# Minibinder variants against Crossiella aspartokinase

The target is aspartokinase from Crossiella.

Target sequence: MEQAVLHRIHSSHTHAKITITGQIHLAPLLREIANHQVPVHAITYRPDGWAAIVPRTAGPRLAAALQAARPHLGFTHLTLDSDIAEVAVTGSGLRSDPAIRPIFCEALTRIGVTLDFMSATGNRLAVLCPDHQAAPAIRALREALEIAVAGVLLTDDSSAYATVQADSKSG

Starting binder sequence: MFIVSPDLTPEELEKAKKKFEEFAKEKGKSPEDFVVLANRVEDSIRLYFVYEDDESVLIATYRIKGDEIELLQETEQKKQ

The two are predicted to dock like this:
């Protein structure tokens, strides 16, 4: 098991969330989205509806198309939220180091960020949150991970600096 | 039904189809009752197997990157 190496903590604003409220079936909804050639980046089902993450530039057109299909789909309410951010930690060994994911999740839930749209790979941990939570999320993650990194996680030979100096600014 | 982004390679599509056939067989469910989404997210393919009946929704999410196929999440949620 390798120790994690952190490269960067940052935010980006390339997504939109479409939320559909009501008793609808996911398969017809996804078929409608696909007919408009919009890739799905994430989906979730909840008892009160569905949410999907799509490219921000596709959001308004897709929302309009789904509203037009409302009689067919049967939903009661649709919202488009483009005021969301993706907050991500990049690095290596992020899955194989068992300490990293719990620290990520705990830091975010402590400040009230939900994990409904969390993704995790060996080189990236990311979550979606409202725009106004992006800076607090980056600060919380930097604090939690800087402690873990300072204790045990990096060596000079394979070193990559944590991006904590690059705060909430992201490129 | 397979919903596939246009930038999948033939090899990626074949891996997705093979993985789906295995998954449906393991769950004992007819392939016709699924919606399958496959689209590129950065350097990998995000693959969703979605099964829905009157009682529940099953969603399995995989990542395809090169020769690796990795289960990211599997959930089953009751409809109420």
């Amino acid at each position: 098991m390798e120790q994690a190496v952190l490269h960067r903590i940052h935010s980006s604003h390339t997504h939109a969330k479409i939320t559909i409220t009501g008793q609808i079936h996911l398969a017809p909804l996804l078929r409608e989205i696909a007919n408009h050639q919009v890739p799905v980046h994430a989906i979730t089902y909840r008892p009160d509806g569905w949410a999907a993450i799509v490219p921000r530039t596709a959001g308004p057109r897709l929302a309009a198309a789904l509203q037009a299909a409302r009689p067919h789909l049967g939903f009661t309410h649709l919202t488009l939220d483009s005021d969301i951010a993706e907050v991500a930690v990049t690095g290596s060994g992020l899955r194989s180091d068992p300490a990293i994911r719990p620290i990520f999740c705990e830091a975010l839930t402590r400040i009230g960020v939900t994990l409904d749209f969390m993704s995790a790979t060996g080189n990236r941990l990311a979550v979606l949150c409202p725009d106004h939570q992006a800076a607090p999320a980056i600060r919380a993650l930097r604090e939690a991970l800087e402690i873990a990194v300072a204790g045990v996680l990096l060596t000079d030979d394979s070193s990559a600096y944590a991006t904590v100096q690059a705060d909430s600014k992201s490129g | 039904m397979f919903i596939v982004s246009p930038d999948l390679t033939p090899e990626e599509l074949e891996k997705a189809k093979k993985k789906f056939e295995e998954f449906a067989k393991e769950k004992g469910k007819s392939p016709e009752d699924f919606v399958v989404l496959a689209n590129r997210v950065e350097d990998s393919i995000r693959l969703y197997f979605v099964y829905e009946d009157d009682e529940s929704v099953l969603i399995a999410t995989y990542r395809i990157k090169g020769d690796e196929i990795e289960l990211l999440q599997e959930t089953e949620q009751k409809k109420q």

All structures and binding outcomes described here are computed predictions, and none comes from an experiment.

## V35Y

V35Y is expected to reduce affinity relative to the starting design, which is the first reference. Binder Val35, in strand 2, rests against Ala27 of a target helix, whereas the tyrosine variant cannot be placed reliably. The ring may be too large for this space.

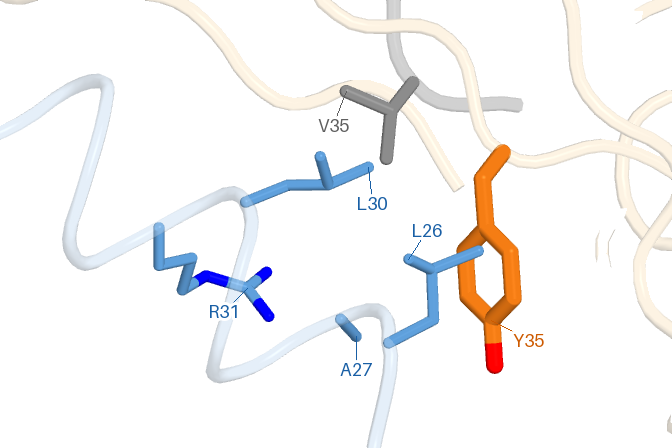
V35Y beside target Leu26, Ala27, Leu30 and Arg31, with the old side chain gray, the new one orange and target residues blue. Dashes in these pictures mark polar contacts in a single prediction; some don't hold up in repeat predictions, and the text doesn't count them.

## E42Y+V50R+L72R

E42Y+V50R+L72R is far inferior by the score, and its binding mode is uncertain. In the reference, binder loop residue Glu42 has no steady partner, Leu72 grazes target Ala120, and Val50 in strand 3 meets target Leu26. A charge at that last, hydrophobic contact could be costly, although no edit is isolated.

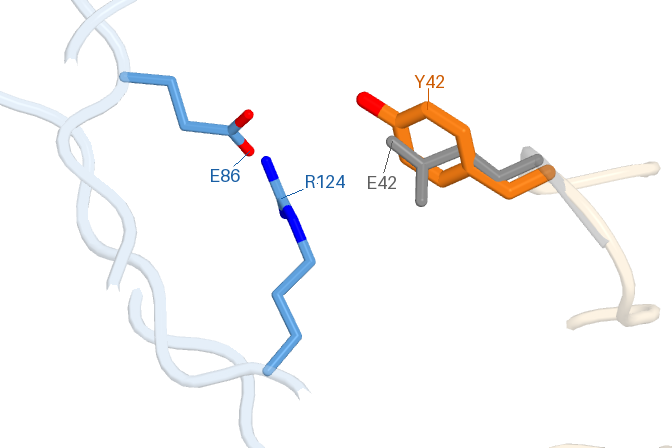
E42Y near target Glu86 and Arg124, superposed on the reference pose.

## L37D

L37D is predicted to destabilize the complex severely, leaving no dependable pose. Binder Leu37, in strand 2, lies against target Leu30 and Val40. Aspartate probably sacrifices this nonpolar contact and puts a charge where neither neighbor can compensate for lost water.

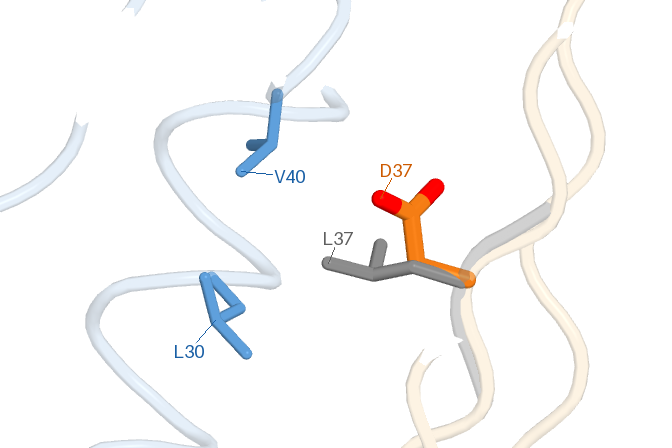
L37D with target Leu30 and Val40, superposed on the reference pose.

## V35F+V57Y+Q77W

With V35F+V57Y+Q77W, affinity is expected to fall sharply, and the pose is unresolved. In the reference, binder Val35 meets target Ala27, Val57 meets target Tyr45 and Trp50, and Gln77 lies along Tyr45. Three added aromatic side chains may overcrowd these contacts.

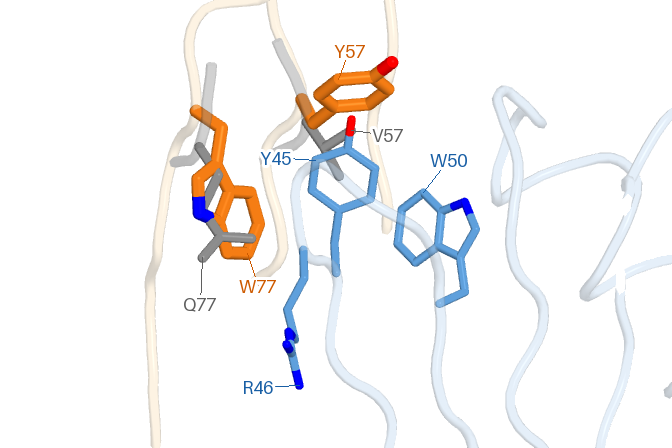
V57Y and Q77W near target Tyr45 and Trp50, superposed on the reference pose.

## V35W+N39V+E52Y

V35W+N39V+E52Y scores as greatly inferior and has no reliable placement. Besides enlarging binder position 35, it replaces two hydrogen-bonding side chains: Asn39, which bonds to the target's Val40 backbone, and Glu52, which bonds to target His25 and the Leu26 backbone. Either added bulk or lost bonds could be responsible.

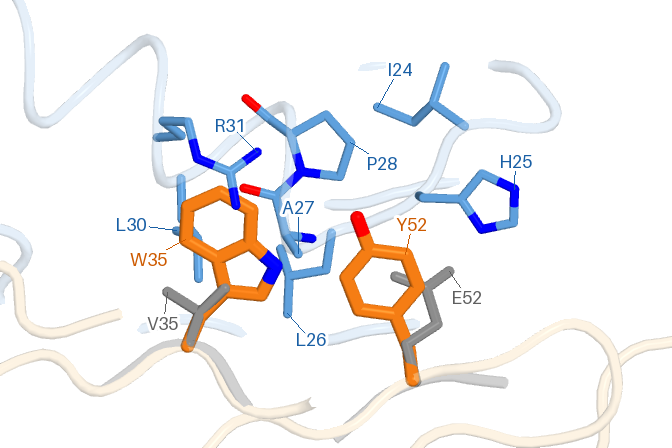
E52Y and V35W near target His25, Leu26 and Ala27, superposed on the reference pose.

## N39Y+E42Q+K79I

Strong destabilization is predicted for N39Y+E42Q+K79I, whose pose is doubtful. Binder Glu42 has no steady contact to lose, but Asn39 engages target Pro39 and Val40, and loop residue Lys79 leans on target Tyr45. The latter two edits are therefore likelier causes, though neither is tested alone.

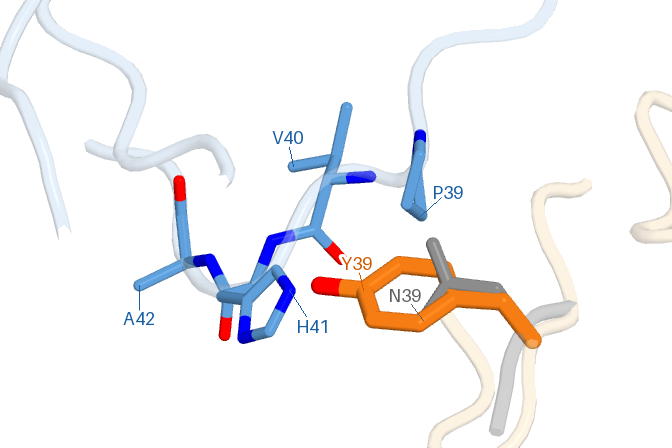
N39Y near target Pro39 and Val40, superposed on the reference pose.

## E52D

E52D is expected to reduce affinity. In strand 3, binder Asp52 keeps none of the glutamate's contacts with target His25 and Leu26, plausibly because it is one methylene shorter. The binder shifts, gaining contacts with target Ala34, Gln37 and Val38, while its Leu37 loses target Val40 and its Val57 loses target Trp50.

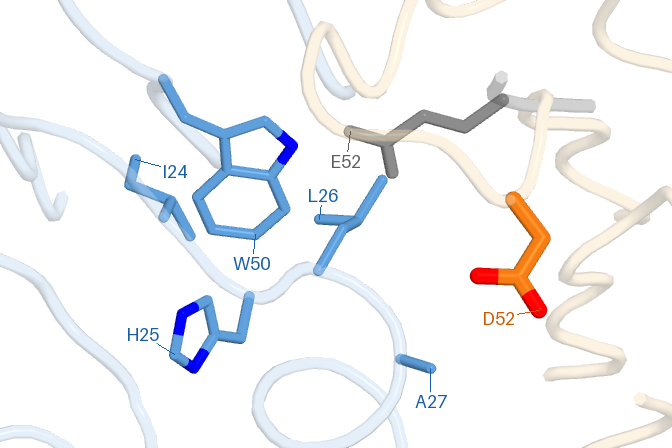
E52D near target His25 and Leu26.

## Q77I

Q77I is expected to enhance affinity and becomes the reference. Binder Gln77, in strand 5, touches target Tyr45 and hydrogen-bonds to its backbone. Isoleucine gives up the bond but keeps the contact, and binder Asn39 fits closer against target Val40. A nonpolar, strand-favoring side chain seems to suit the tyrosine better than an amide does.

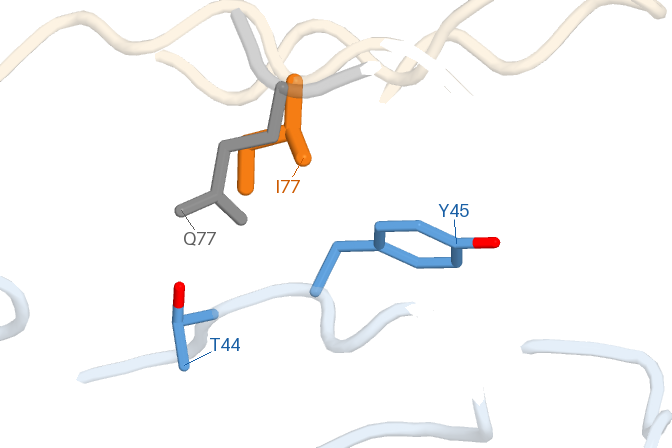
Q77I beside target Thr44 and Tyr45, with the old binder superposed on the new pose.

## I3Y

I3Y leaves predicted affinity essentially unchanged and is not kept. Binder Ile3, in strand 1, covers target Ala27, Leu30 and Arg31, while tyrosine reaches Arg31 and Ala34. Binder Val35 and Val50 pick up Leu30, but contacts with target Trp50 and Thr44 disappear, so gains and losses may cancel.

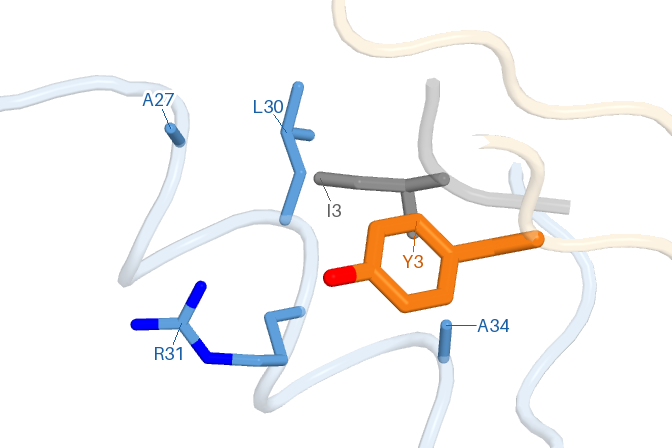
I3Y against target Ala27, Leu30, Arg31 and Ala34.

## E52Y+R63F+L71F

E52Y+R63F+L71F is predicted to destabilize the complex markedly, with no trustworthy pose. All three binder residues make only glancing contacts with the target in the reference: Glu52 with Trp50, Arg63 with Thr121 and Asn123, and Leu71 with Arg95 and Ala120. These contacts do not explain so large a loss.

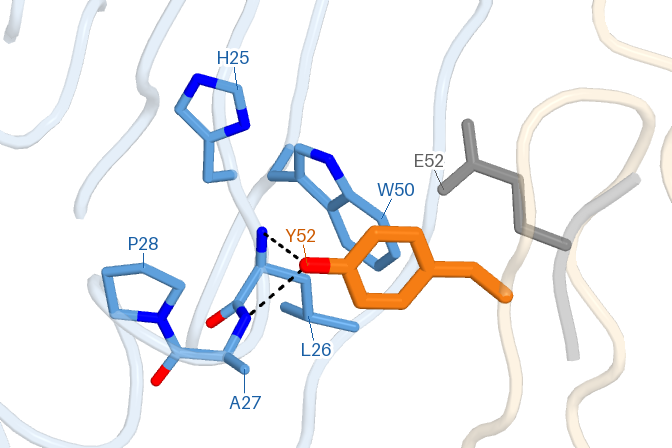
E52Y near target His25, Leu26 and Trp50.

## V35M

V35M is inferior by the score. Binder Met35 keeps target Ala27 and also reaches Leu30, but binder Ile3 and Leu37 both lose Leu30, and Val57 loses target Trp50. The longer side chain appears to displace its neighbors, consistent with the poor showing of every enlargement at this position.

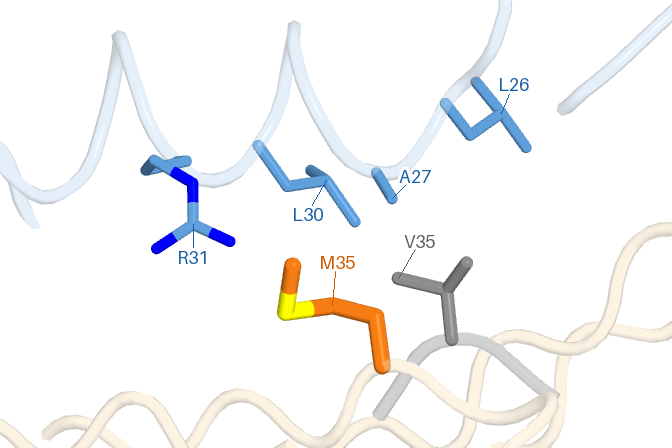
V35M beside target Ala27 and Leu30.

## K79R

Lower affinity is expected for K79R. Binder Lys79 lies against target Tyr45, whereas arginine only brushes target Gln23, and binder Leu37 and Asn39 also lose contacts. Because the charge is preserved, lysine's fit against the ring is probably what matters.

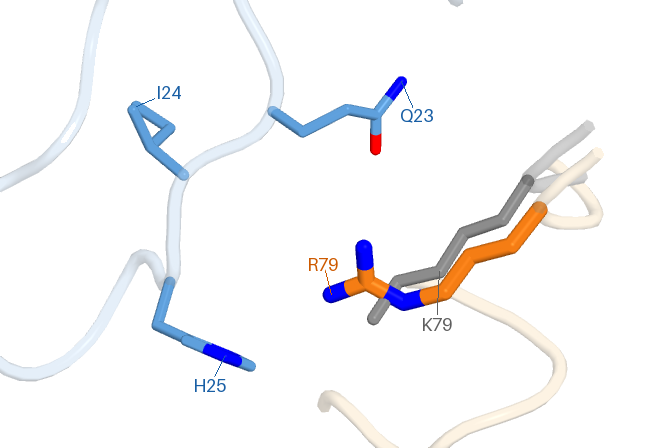
K79R near target Gln23, with the old binder superposed on the new pose.

## M1D+P6G+N39T

M1D+P6G+N39T is predicted to stabilize the complex and is carried forward as the reference. Binder Met1 simply touches target Arg31, whereas Asp1 forms a salt bridge with it and also meets target Ala27. Binder Thr39 stays against target Val40 but lacks the asparagine's hydrogen bond and Pro39 contact in this model. Loop position 6 has no steady partner before or after. The charge pair is a plausible source of the gain, but the edits are not separated.

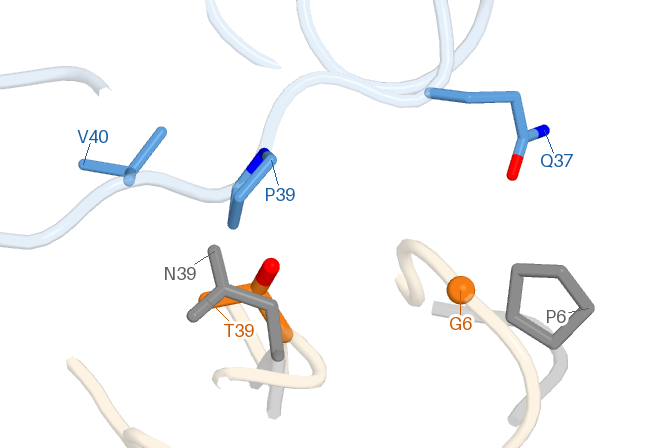
N39T and P6G near target Gln37, Pro39 and Val40.

## I3V+T39V+R46M

I3V+T39V+R46M is expected to reduce affinity greatly. Binder Val3 touches only target Ala34, abandoning Ala27, Leu30 and Arg31, and Val39 moves from target Val40 to Pro39. In strand 3, binder Met46 cannot reproduce the hydrogen bond from Arg46 to the target's His41 backbone. Any of these losses could contribute.

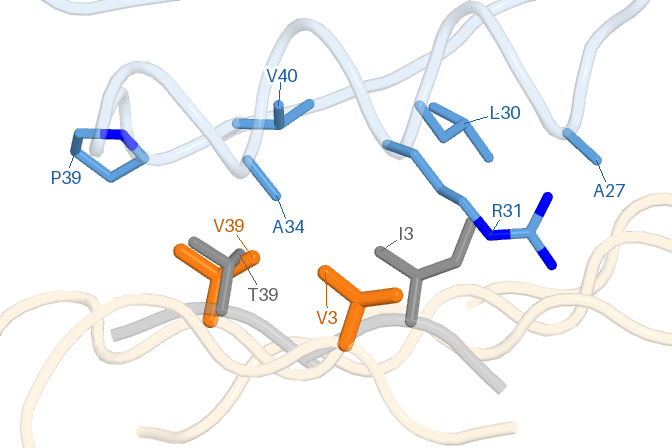
I3V and T39V near target Leu30, Arg31, Ala34, Pro39 and Val40.

## I3F

The score places I3F as inferior to the reference. Binder Phe3 keeps target Leu30 and Arg31 but trades Ala27 for Ala34. Despite new hydrogen bonds to target Gln37 and Val38, binder Asp1 loses Ala27, and Val50 and Val57 both lose target Trp50. Like tyrosine, the ring seems to redistribute contacts without net benefit, though the contacts do not clearly explain why only phenylalanine costs predicted affinity.

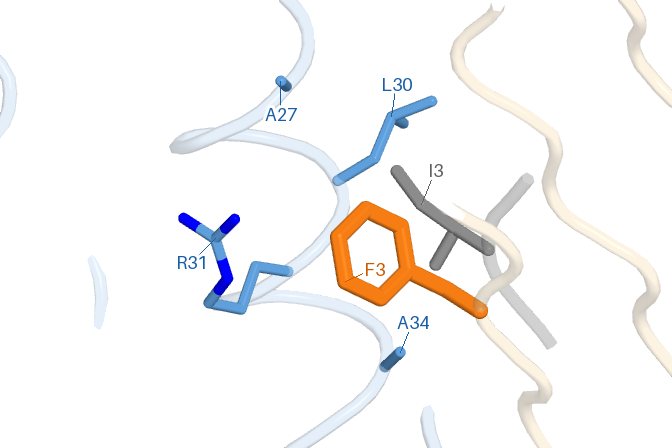
I3F against target Ala27, Leu30, Arg31 and Ala34.

## Y48H

Y48H is superior by the score and becomes the reference. Binder Tyr48, in strand 3, hydrogen-bonds to the target backbone at Val40, His41 and Ala42. Histidine keeps only the Val40 bond while still touching Val40, Ala42 and Ile43. The smaller polar ring may sit more comfortably against this target strand, despite making fewer bonds.

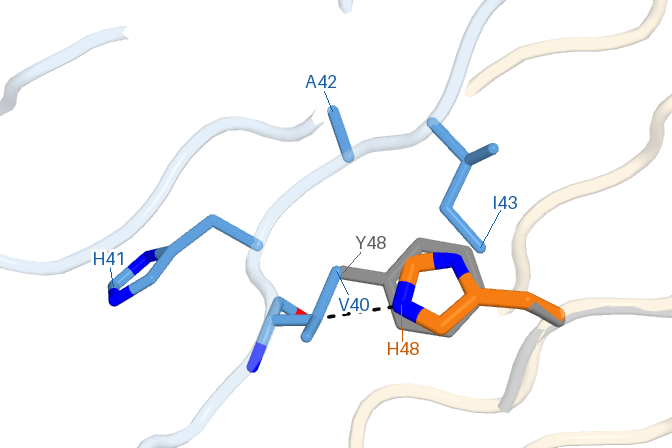
Y48H alongside target Val40, His41, Ala42 and Ile43.

## E70D

E70D is predicted to be neutral and is not adopted. Binder Glu70, in strand 5, touches target Thr121, whereas aspartate forms a salt bridge with target Arg95. The two interactions may be of similar value, since exposed charge pairs often add little.

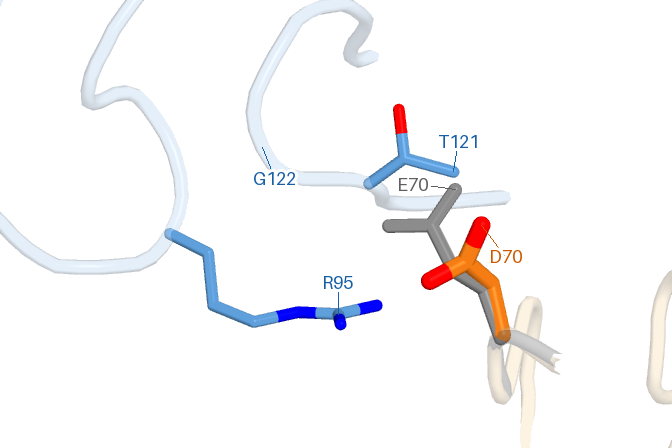
E70D near target Arg95 and Thr121.

## The best design and what the target favors

The best design carries M1D+P6G+N39T+Y48H+Q77I. It is far superior to the start by the score, and its interface is predicted with confidence.

Final binder sequence: DFIVSGDLTPEELEKAKKKFEEFAKEKGKSPEDFVVLATRVEDSIRLHFVYEDDESVLIATYRIKGDEIELLQETEIKKQ

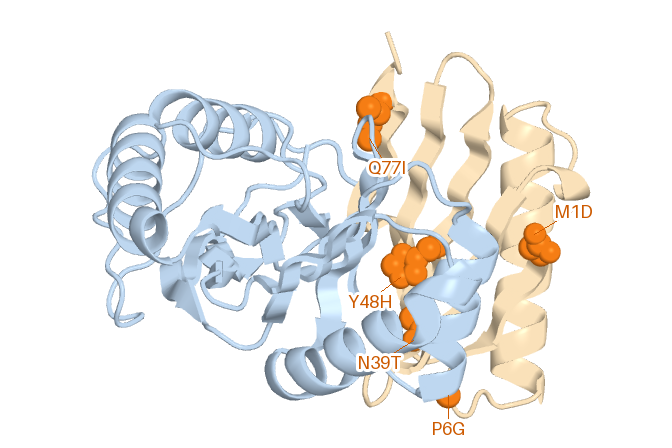
The final complex, with the target pale blue, the binder pale orange and side chains that differ from the start as orange spheres.

The predictions favor moderately sized aliphatic side chains over the target's Leu26, Ala27 and Leu30, supplied by binder Ile3, Val35, Leu37 and Val50. An acidic residue at binder position 1 complements target Arg31, although its benefit is seen only in combination.

Along target Val40 to Ile43, the models favor histidine over tyrosine at binder position 48, with Thr39 and Arg46 also hydrogen-bonding to the target backbone in the final complex. Target Tyr45 and Trp50 are best served by nonpolar surface, provided by binder Val57, Ile77 and probably the aliphatic part of Lys79. Binder strand 5 adds backbone hydrogen bonds around target Arg95, Leu115, Asp116 and Ala120, and its position 70 accepts either acidic residue.

The predictions argue against enlarging binder Val35, placing a charge at Leu37, shortening Glu52 or replacing Lys79 with arginine. Aromatic rings at position 3 offer no gain, and every variant that adds several aromatic residues at once fares much worse.